A phenylalanine, next to a tryptophan on one strand of the target, is the most distinctive residue of this site. The target is a LytTR family transcriptional regulator from Actinomycetes, possibly just one domain of it, and the binder is a 75-residue minibinder with three helices. All structures and outcomes here are computational predictions rather than measurements, so experiments might show different effects on binding.

Target sequence: MVQLVCSQAVAERLRRELAAVQIAVDDDGWALVERGFDVPAGRPAVVFDPLDHVEVVRMLTTGLRGGTTGPPRMLTGQSGTSFTVIAPREVRYFEAAADGIVACTATGRYRVRETLAHYESAWAGLGFLRVNKSQLANLLHVIEIVPWFNSRYVLRLTGGAELEVSKTYAKRLRSALKM

Starting binder: SERAREIIEMLLNYNGRFKTKEELEEYLTKAEIEDGSDLSYELENAPEGEKDEIRREIEETVEMMRELIAELRRR

In silico complex, binder last:
């Protein structure tokens, strides 16, 4: 059972998609909330970007029914007391920190449940590439590639982050970008 | 060499990333160890037909890192 907290246009799309996968919509249970709308108090909520409505339904179907699935197409990031559904395009890079793996986005830094190796494998086809032992970069967010010493590189990303590409990972970068 | 000089100049002038000569030397030394370790692992696990290229890459890496560190120390 899912409550929709979204615009009418998004609600029309979601009702069709949820009906197609036999997920009931009512006033009870947890809330599926479009970004920019008020999150209902006193119940679990999942916040999503309306552009991702198809993938959010797919994620819910996978979680509720336990069927066979390919790699995750969305991730759930925790920030404080809520969870945010994050599309791969929103992630600038992943980073191993002292307390776990973090997805770095324009809206914040979110702790995630999987390893760098997991995301490296699952999202390679989406433009994610390991650049060193502790960081996995989204190449779609790279603004500039700065030549460094010894065949290394520094990647400058949207939002100002700079990621160093070590020598052995630089081979993968050059191959991916046909450099 | 001129290439080593150019690289050290670039590193010393890169947005204040290295505050001191000693900080840069430590960084280069750590990078040398990292590259050597990673290339040695790659060599051990490579197909035999690729090993000669990896051996040459190790030699080139060691030579370049030695030149960079020597250039930095001359300053």
């Amino acid at each position: 059972m899912v409550q929709l907290v979204c615009s009418q246009a998004v609600a029309e799309r979601l009702r069709r998609e949820l009906a197609a996968v036999q997920i009931a919509v009512d006033d009870d249970g947890w809330a599926l909330v479009e970004r920019g709308f008020d999150v209902p108090a006193g119940r679990p909520a999942v916040v999503f970007d309306p552009l991702d409505h198809v993938e959010v339904v797919r994620m819910l179907t996978t979680g509720l029914r336990g069927g066979t699935t390919g790699p995750p197409r969305m991730l759930t990031g925790q920030s404080g007391t809520s969870f945010t559904v994050i599309a791969p395009r929103e992630v600038r890079y992943f980073e191993a920190a002292a307390d776990g793996i973090v997805a770095c986005t324009a809206t914040g830094r979110y702790r995630v449940r999987e390893t760098l190796a997991h995301y490296e494998s699952a999202w390679a086809g989406l433009g994610f590439l390991r650049v060193n032992k502790s960081q996995l970069a989204n190449l779609l967010h790279v603004i500039e590639i700065v030549p460094w010493f010894n065949s290394r590189y520094v990647l400058r990303l949207t939002g100002g982050a700079e990621l160093e590409v070590s020598k052995t990972y630089a081979k993968r970068l050059r191959s991916a970008l046909k450099m | 060499s001129e290439r080593a000089r150019e690289i050290i100049e670039m590193l010393l002038n890169y947005n204040g990333r290295f505050k001191t000569k000693e900080e840069l030397e430590e960084y280069l030394t750590k990078a040398e160890i990292e590259d050597g370790s990673d290339l040695s692992y790659e060599l051990e696990n490579a197909p035999e037909g690729e090993k000669d290229e990896i051996r040459r890459e190790i030699e080139e890496t060691v030579e370049m890192m030695r030149e960079l560190i020597a250039e930095l120390r001359r300053r």

The target's aromatic pair, W148 and F149, meets binder helix 1, the following loop and parts of helices 2 and 3. Nearby, the target's K133, R152, K167 and K171 face acidic side chains on binder helices 2 and 3. Each mutant is made from the running best, initially the starting binder, and compared with it.

E34W+E57W replaces two binder glutamates: E34 in helix 2, salt-bridged to the target's R152, and E57 in helix 3, which lies against K167 and pairs with it and K171. The mutant ranks lower. W34 finds no lasting contact, W57 only leans on K167, and binder E42 loses its bridge to K171. Giving up charge pairs probably costs more than the rings return, though the two substitutions cannot be separated.

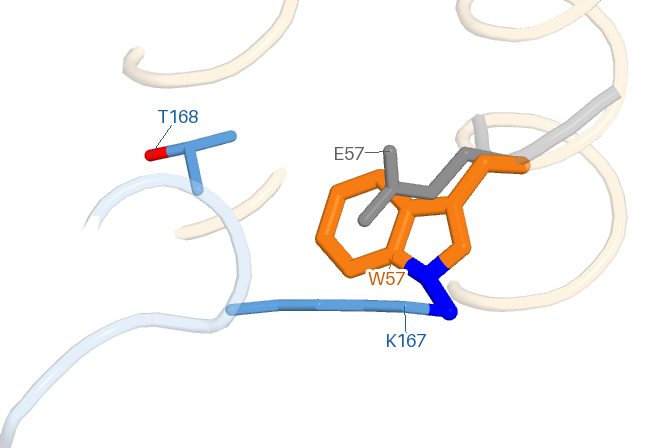
E57W near target K167 and T168, with the old binder laid onto the new pose; in close-ups the old side chain is gray, the new one orange and target residues blue. Dashes in these pictures mark polar contacts in a single prediction; the text counts only contacts that most of the models share.

E57Q alone swaps the acid that pairs with target K167 and K171 for an amide of similar size. It is predicted to be neutral and is not kept. Q57 merely grazes K171, so the salt bridges from this position appear dispensable.

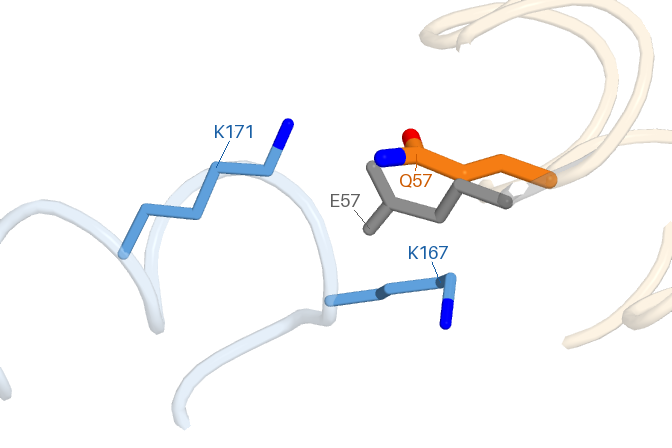
E57Q with target K167 and K171.

Binder E42, in helix 2, also forms a salt bridge with target K171. E42L makes it hydrophobic, and the mutant ranks far lower. No reliable binding pose emerges. Leucine cannot offset the lysine's charge, which suggests that this pairing matters more than the one from E57.

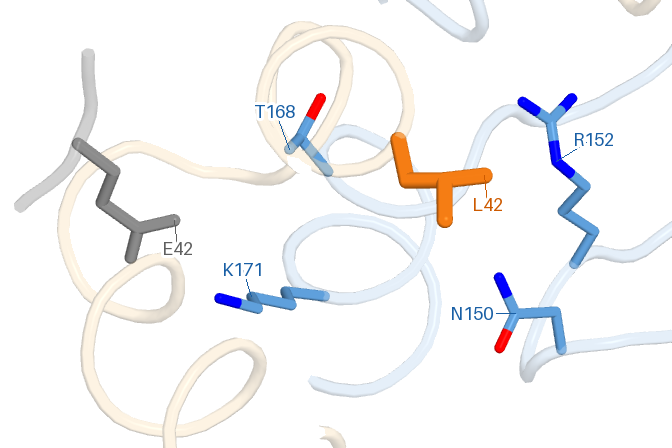
E42L laid onto the earlier design's pose, with target N150, R152, T168 and K171.

Y27N shrinks a helix 2 tyrosine that hydrogen-bonds to the target's W148 and E164 and rests against F149 and E164. The substitution is predicted to be deleterious. N27 keeps no regular contact, and the binder sits differently. Asparagine can form hydrogen bonds but probably lacks the reach and flat surface needed here.

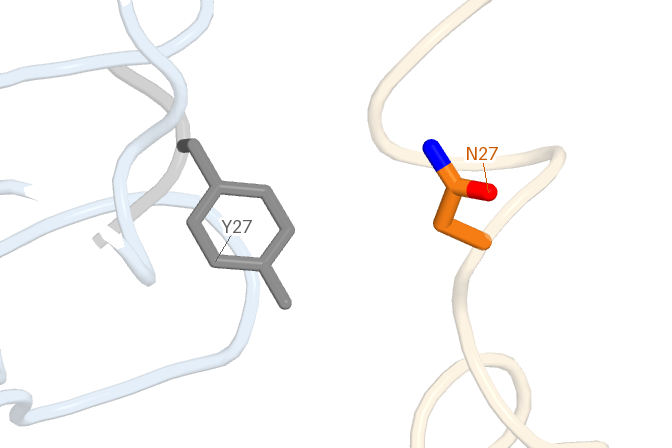
Y27N with the old binder laid onto the new pose, where no target residue is close enough to draw.

M64E puts an acid in place of a helix 3 methionine that only brushes target N150. This mutant ranks higher and becomes the running best. E64 has equally little contact with N150, so the contacts do not explain the gain. A polar side chain may simply suit this edge of the interface.

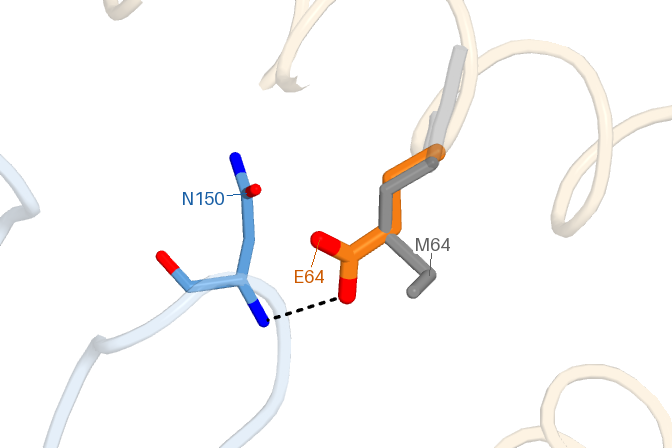
M64E beside target N150.

L28A+E42Q alters two helix 2 residues, the leucine lying against target F149 and the glutamate paired with K171. The pair is predicted to be strongly deleterious, and the binder cannot be placed with confidence. Losing the charge at 42 would fit the E42L result, but thinner cover over F149 could also be responsible.

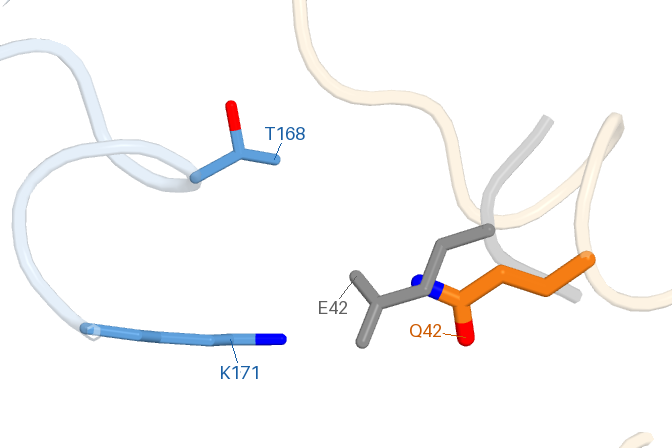
E42Q laid onto the earlier design's pose, with target T168 and K171.

In the loop after helix 1, binder Y14 lies against the target's W148 and E162 and hydrogen-bonds to R156 and E162. With Y14E, the design ranks far lower and has no dependable pose. A glutamate might pair with R156, but it removes the ring from W148 and brings a like charge toward E162, both plausible penalties.

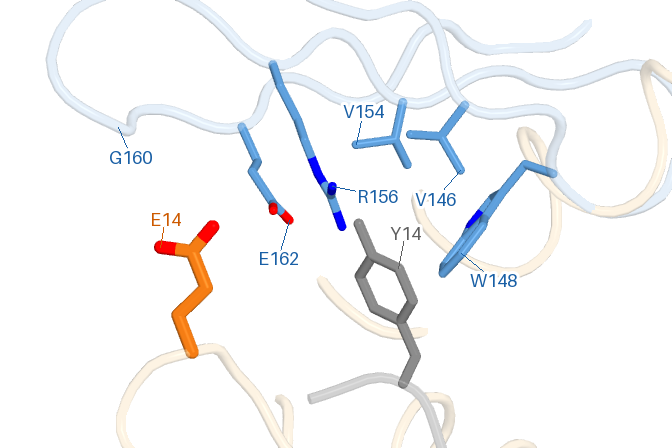
Y14E laid onto the earlier design's pose, among target V146, W148, V154, R156, G160 and E162.

T61S removes a methyl group from a helix 3 threonine that touches target K167. The change is predicted to be beneficial and joins M64E in the running best. S61 still touches K167 and adds a hydrogen bond to N150, while binder E57 no longer lies against K167. The smaller side chain may let its hydroxyl turn toward the asparagine.

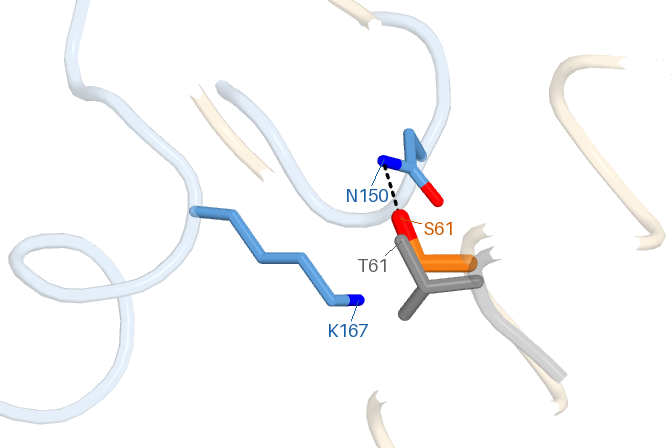
T61S with target N150 and K167.

Y14L tries an aliphatic side chain at the loop tyrosine, which in the running best contacts target W148 and E162 and hydrogen-bonds to the latter. The mutant ranks far lower. L14 retains W148 but loses E162. Taken with Y14E, this suggests that neither a polar group nor a hydrophobic one is enough alone, and tyrosine supplies both.

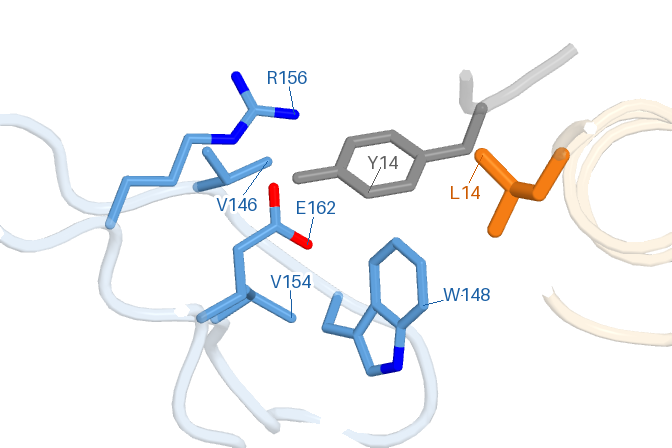
Y14L among target V146, W148, V154, R156 and E162.

N45H+M65K combines a change at a helix 2 asparagine that has no regular target contact with one at a helix 3 methionine lying against target F149 and N150. The prediction is strongly deleterious. Neither new side chain engages the target. A charge in place of hydrophobic cover for F149 is the likelier cause, although H45 may contribute.

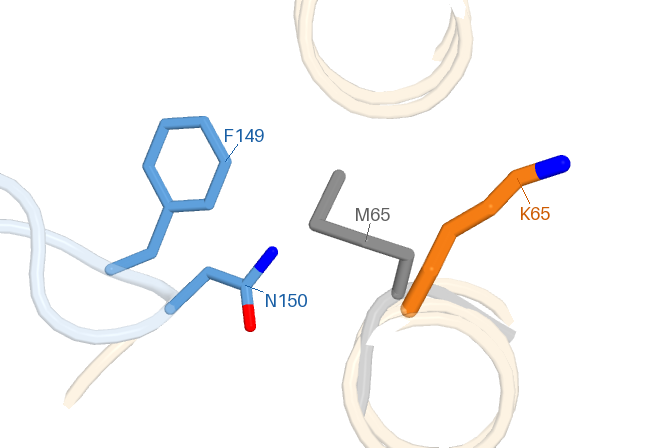
M65K near target F149 and N150.

M10P+L11F changes neighbours in helix 1, where M10 touches the target's W148 and L11 touches both W148 and F149. This design ranks far lower. P10 loses the tryptophan, F11 still reaches both rings, and binder Y14 no longer rests against E162. Proline could distort the helix and shift the loop beyond it, so the result says little about phenylalanine at 11.

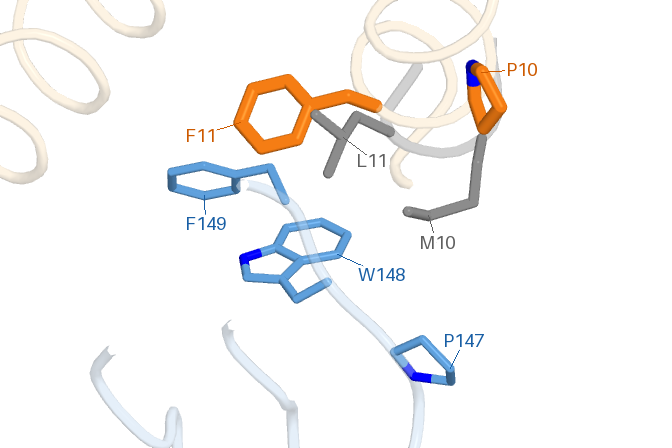
L11F and M10P with target P147, W148 and F149.

Binder D38, in helix 2, pairs with target K133 and touches T168. D38L is predicted to be strongly deleterious. Leucine keeps the T168 contact but cannot form the salt bridge, and the one between binder E34 and R152 disappears too. As at position 42, the target's lysine seems to call for an acid.

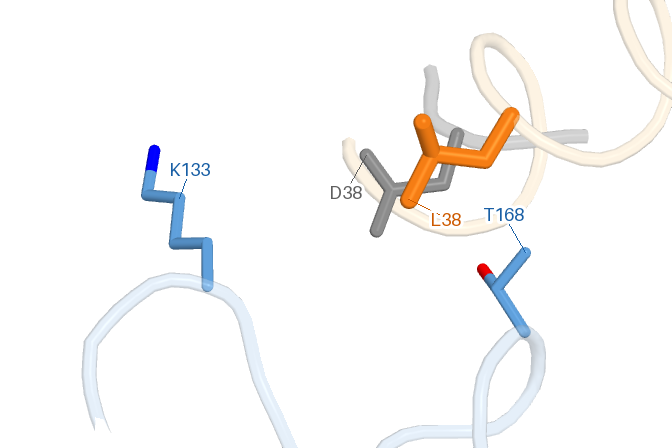
D38L with target K133 and T168.

F18W+E32F enlarges a loop phenylalanine that just skims target W148 and replaces a helix 2 glutamate that has no lasting target contact. The mutant ranks higher, and both substitutions enter the running best. W18 now rests against W148, F32 meets F149 and N150, and binder A31 gains a backbone hydrogen bond with R152. Meanwhile binder M65 loses F149 and N150, and S61 loses K167. Fuller aromatic cover of the target's two rings is a plausible reason, but neither substitution is tested alone.

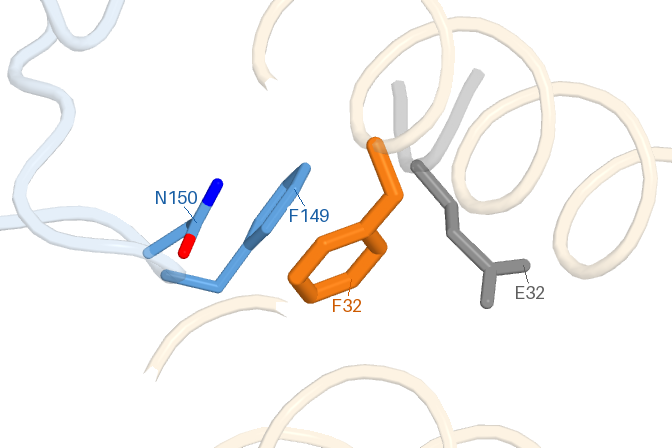
E32F with target F149 and N150.

L11T places a smaller, more polar residue where the helix 1 leucine spans target W148 and F149. It ranks lower. T11 reaches only W148, and although binder N15 gains a hydrogen bond to E162, L39 loses T168. Threonine is probably too short to cover both rings, and it is less at home in a helix.

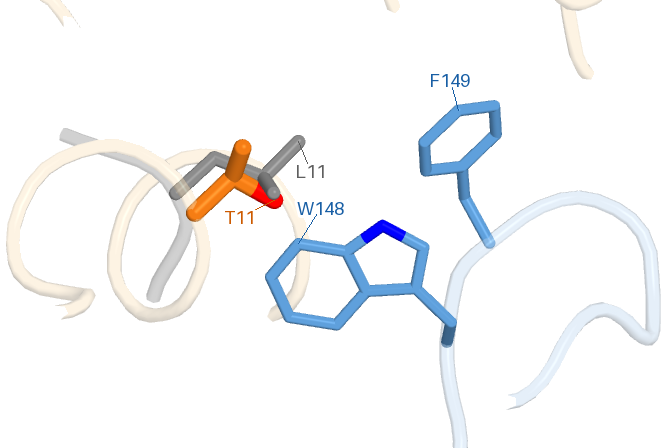
L11T with target W148 and F149.

E57D+V62E, both in helix 3, shortens the glutamate now paired with target K171 and charges a valine that makes no regular target contact. The combination is predicted to be deleterious. D57 keeps the salt bridge and E62 stays clear of the target. Binder F32 leaves F149 and N150, and A31 loses its bond to R152, despite new contacts from I7, S61 and E64. E62 might disturb the binder's own packing, but the cause is not isolated.

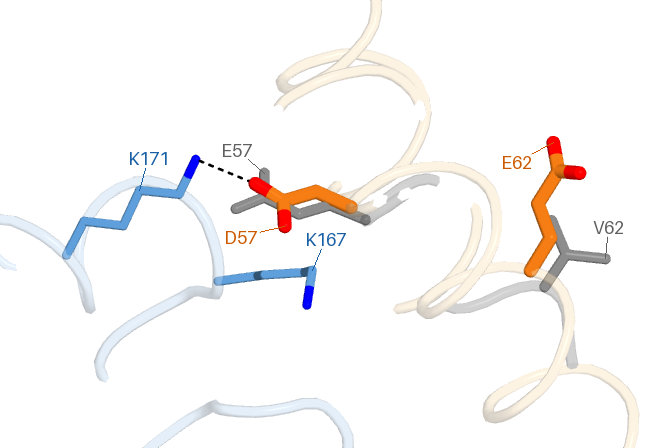
E57D and V62E, with target K167 and K171.

A31L adds bulk in helix 2, where the alanine sits against target F149 and its backbone bonds to R152. The mutant ranks far lower. L31 touches both residues, but the backbone bond is gone, binder F32 loses F149 and N150, and Y14 no longer lies against E162. Contacts gained by I7, E64 and M65 do not compensate. The larger side chain probably props the helix away from the target.

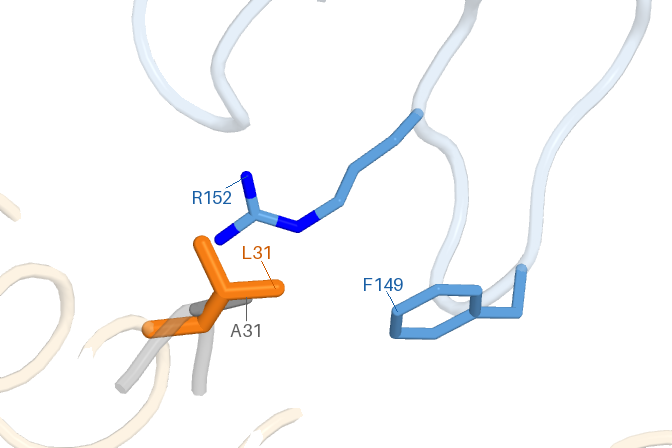
A31L with target F149 and R152.

L39M substitutes a longer, unbranched side chain for the helix 2 leucine that contacts target K167 and T168. The predicted effect is deleterious. M39 keeps only K167, and the contacts elsewhere shift as they do with E57D+V62E, including the losses at A31 and F32. Leucine's branched shape may fit this spot more closely.

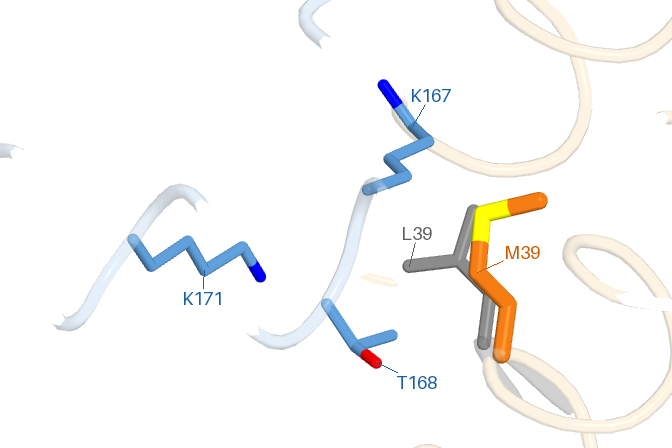
L39M with target K167, T168 and K171.

The best design overall carries F18W+E32F+T61S+M64E. It ranks far higher than the starting binder, and its interface is predicted with confidence. In this model, binder E64 hydrogen-bonds to the backbone of target N150.

Final binder: SERAREIIEMLLNYNGRWKTKEELEEYLTKAFIEDGSDLSYELENAPEGEKDEIRREIEESVEEMRELIAELRRR

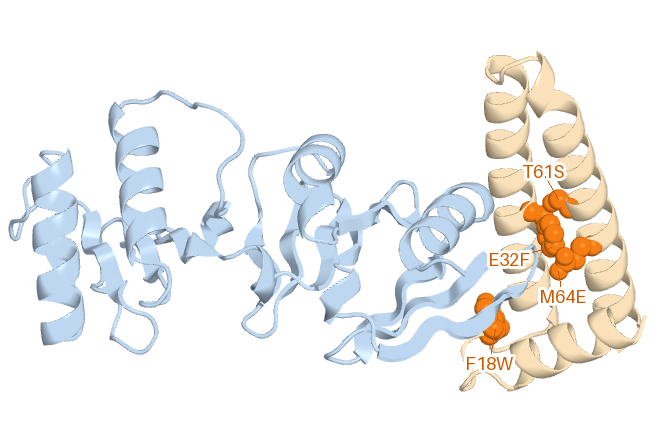
The whole final complex, with the target pale blue, the binder pale orange and side chains that differ from the start as orange spheres.

Against this target, the predictions favor broad hydrophobic cover of W148 and F149, supplied by binder M10, L11, W18, L28, F32 and L68. They favor tyrosines at 14 and 27, whose rings meet this patch while their hydroxyls can reach polar groups such as R156, E162 and E164. Position 31 does better as alanine than leucine, and position 39 as leucine than methionine. Around target N150, the preferred residues are serine at 61 and glutamate at 64.

On the basic side of the site, the predictions favor acids at 38 and 42, facing K133 and K171. Binder E34 and D35 pair with R152, though neither is tested alone, and position 57 tolerates glutamine. The changes to avoid are hydrophobic replacements for the acids at 38 and 42, loss of either tyrosine, a short polar residue at 11 and bulk at 31. Proline in helix 1 and lysine at 65 are also suspect, although each appears only in a double mutant.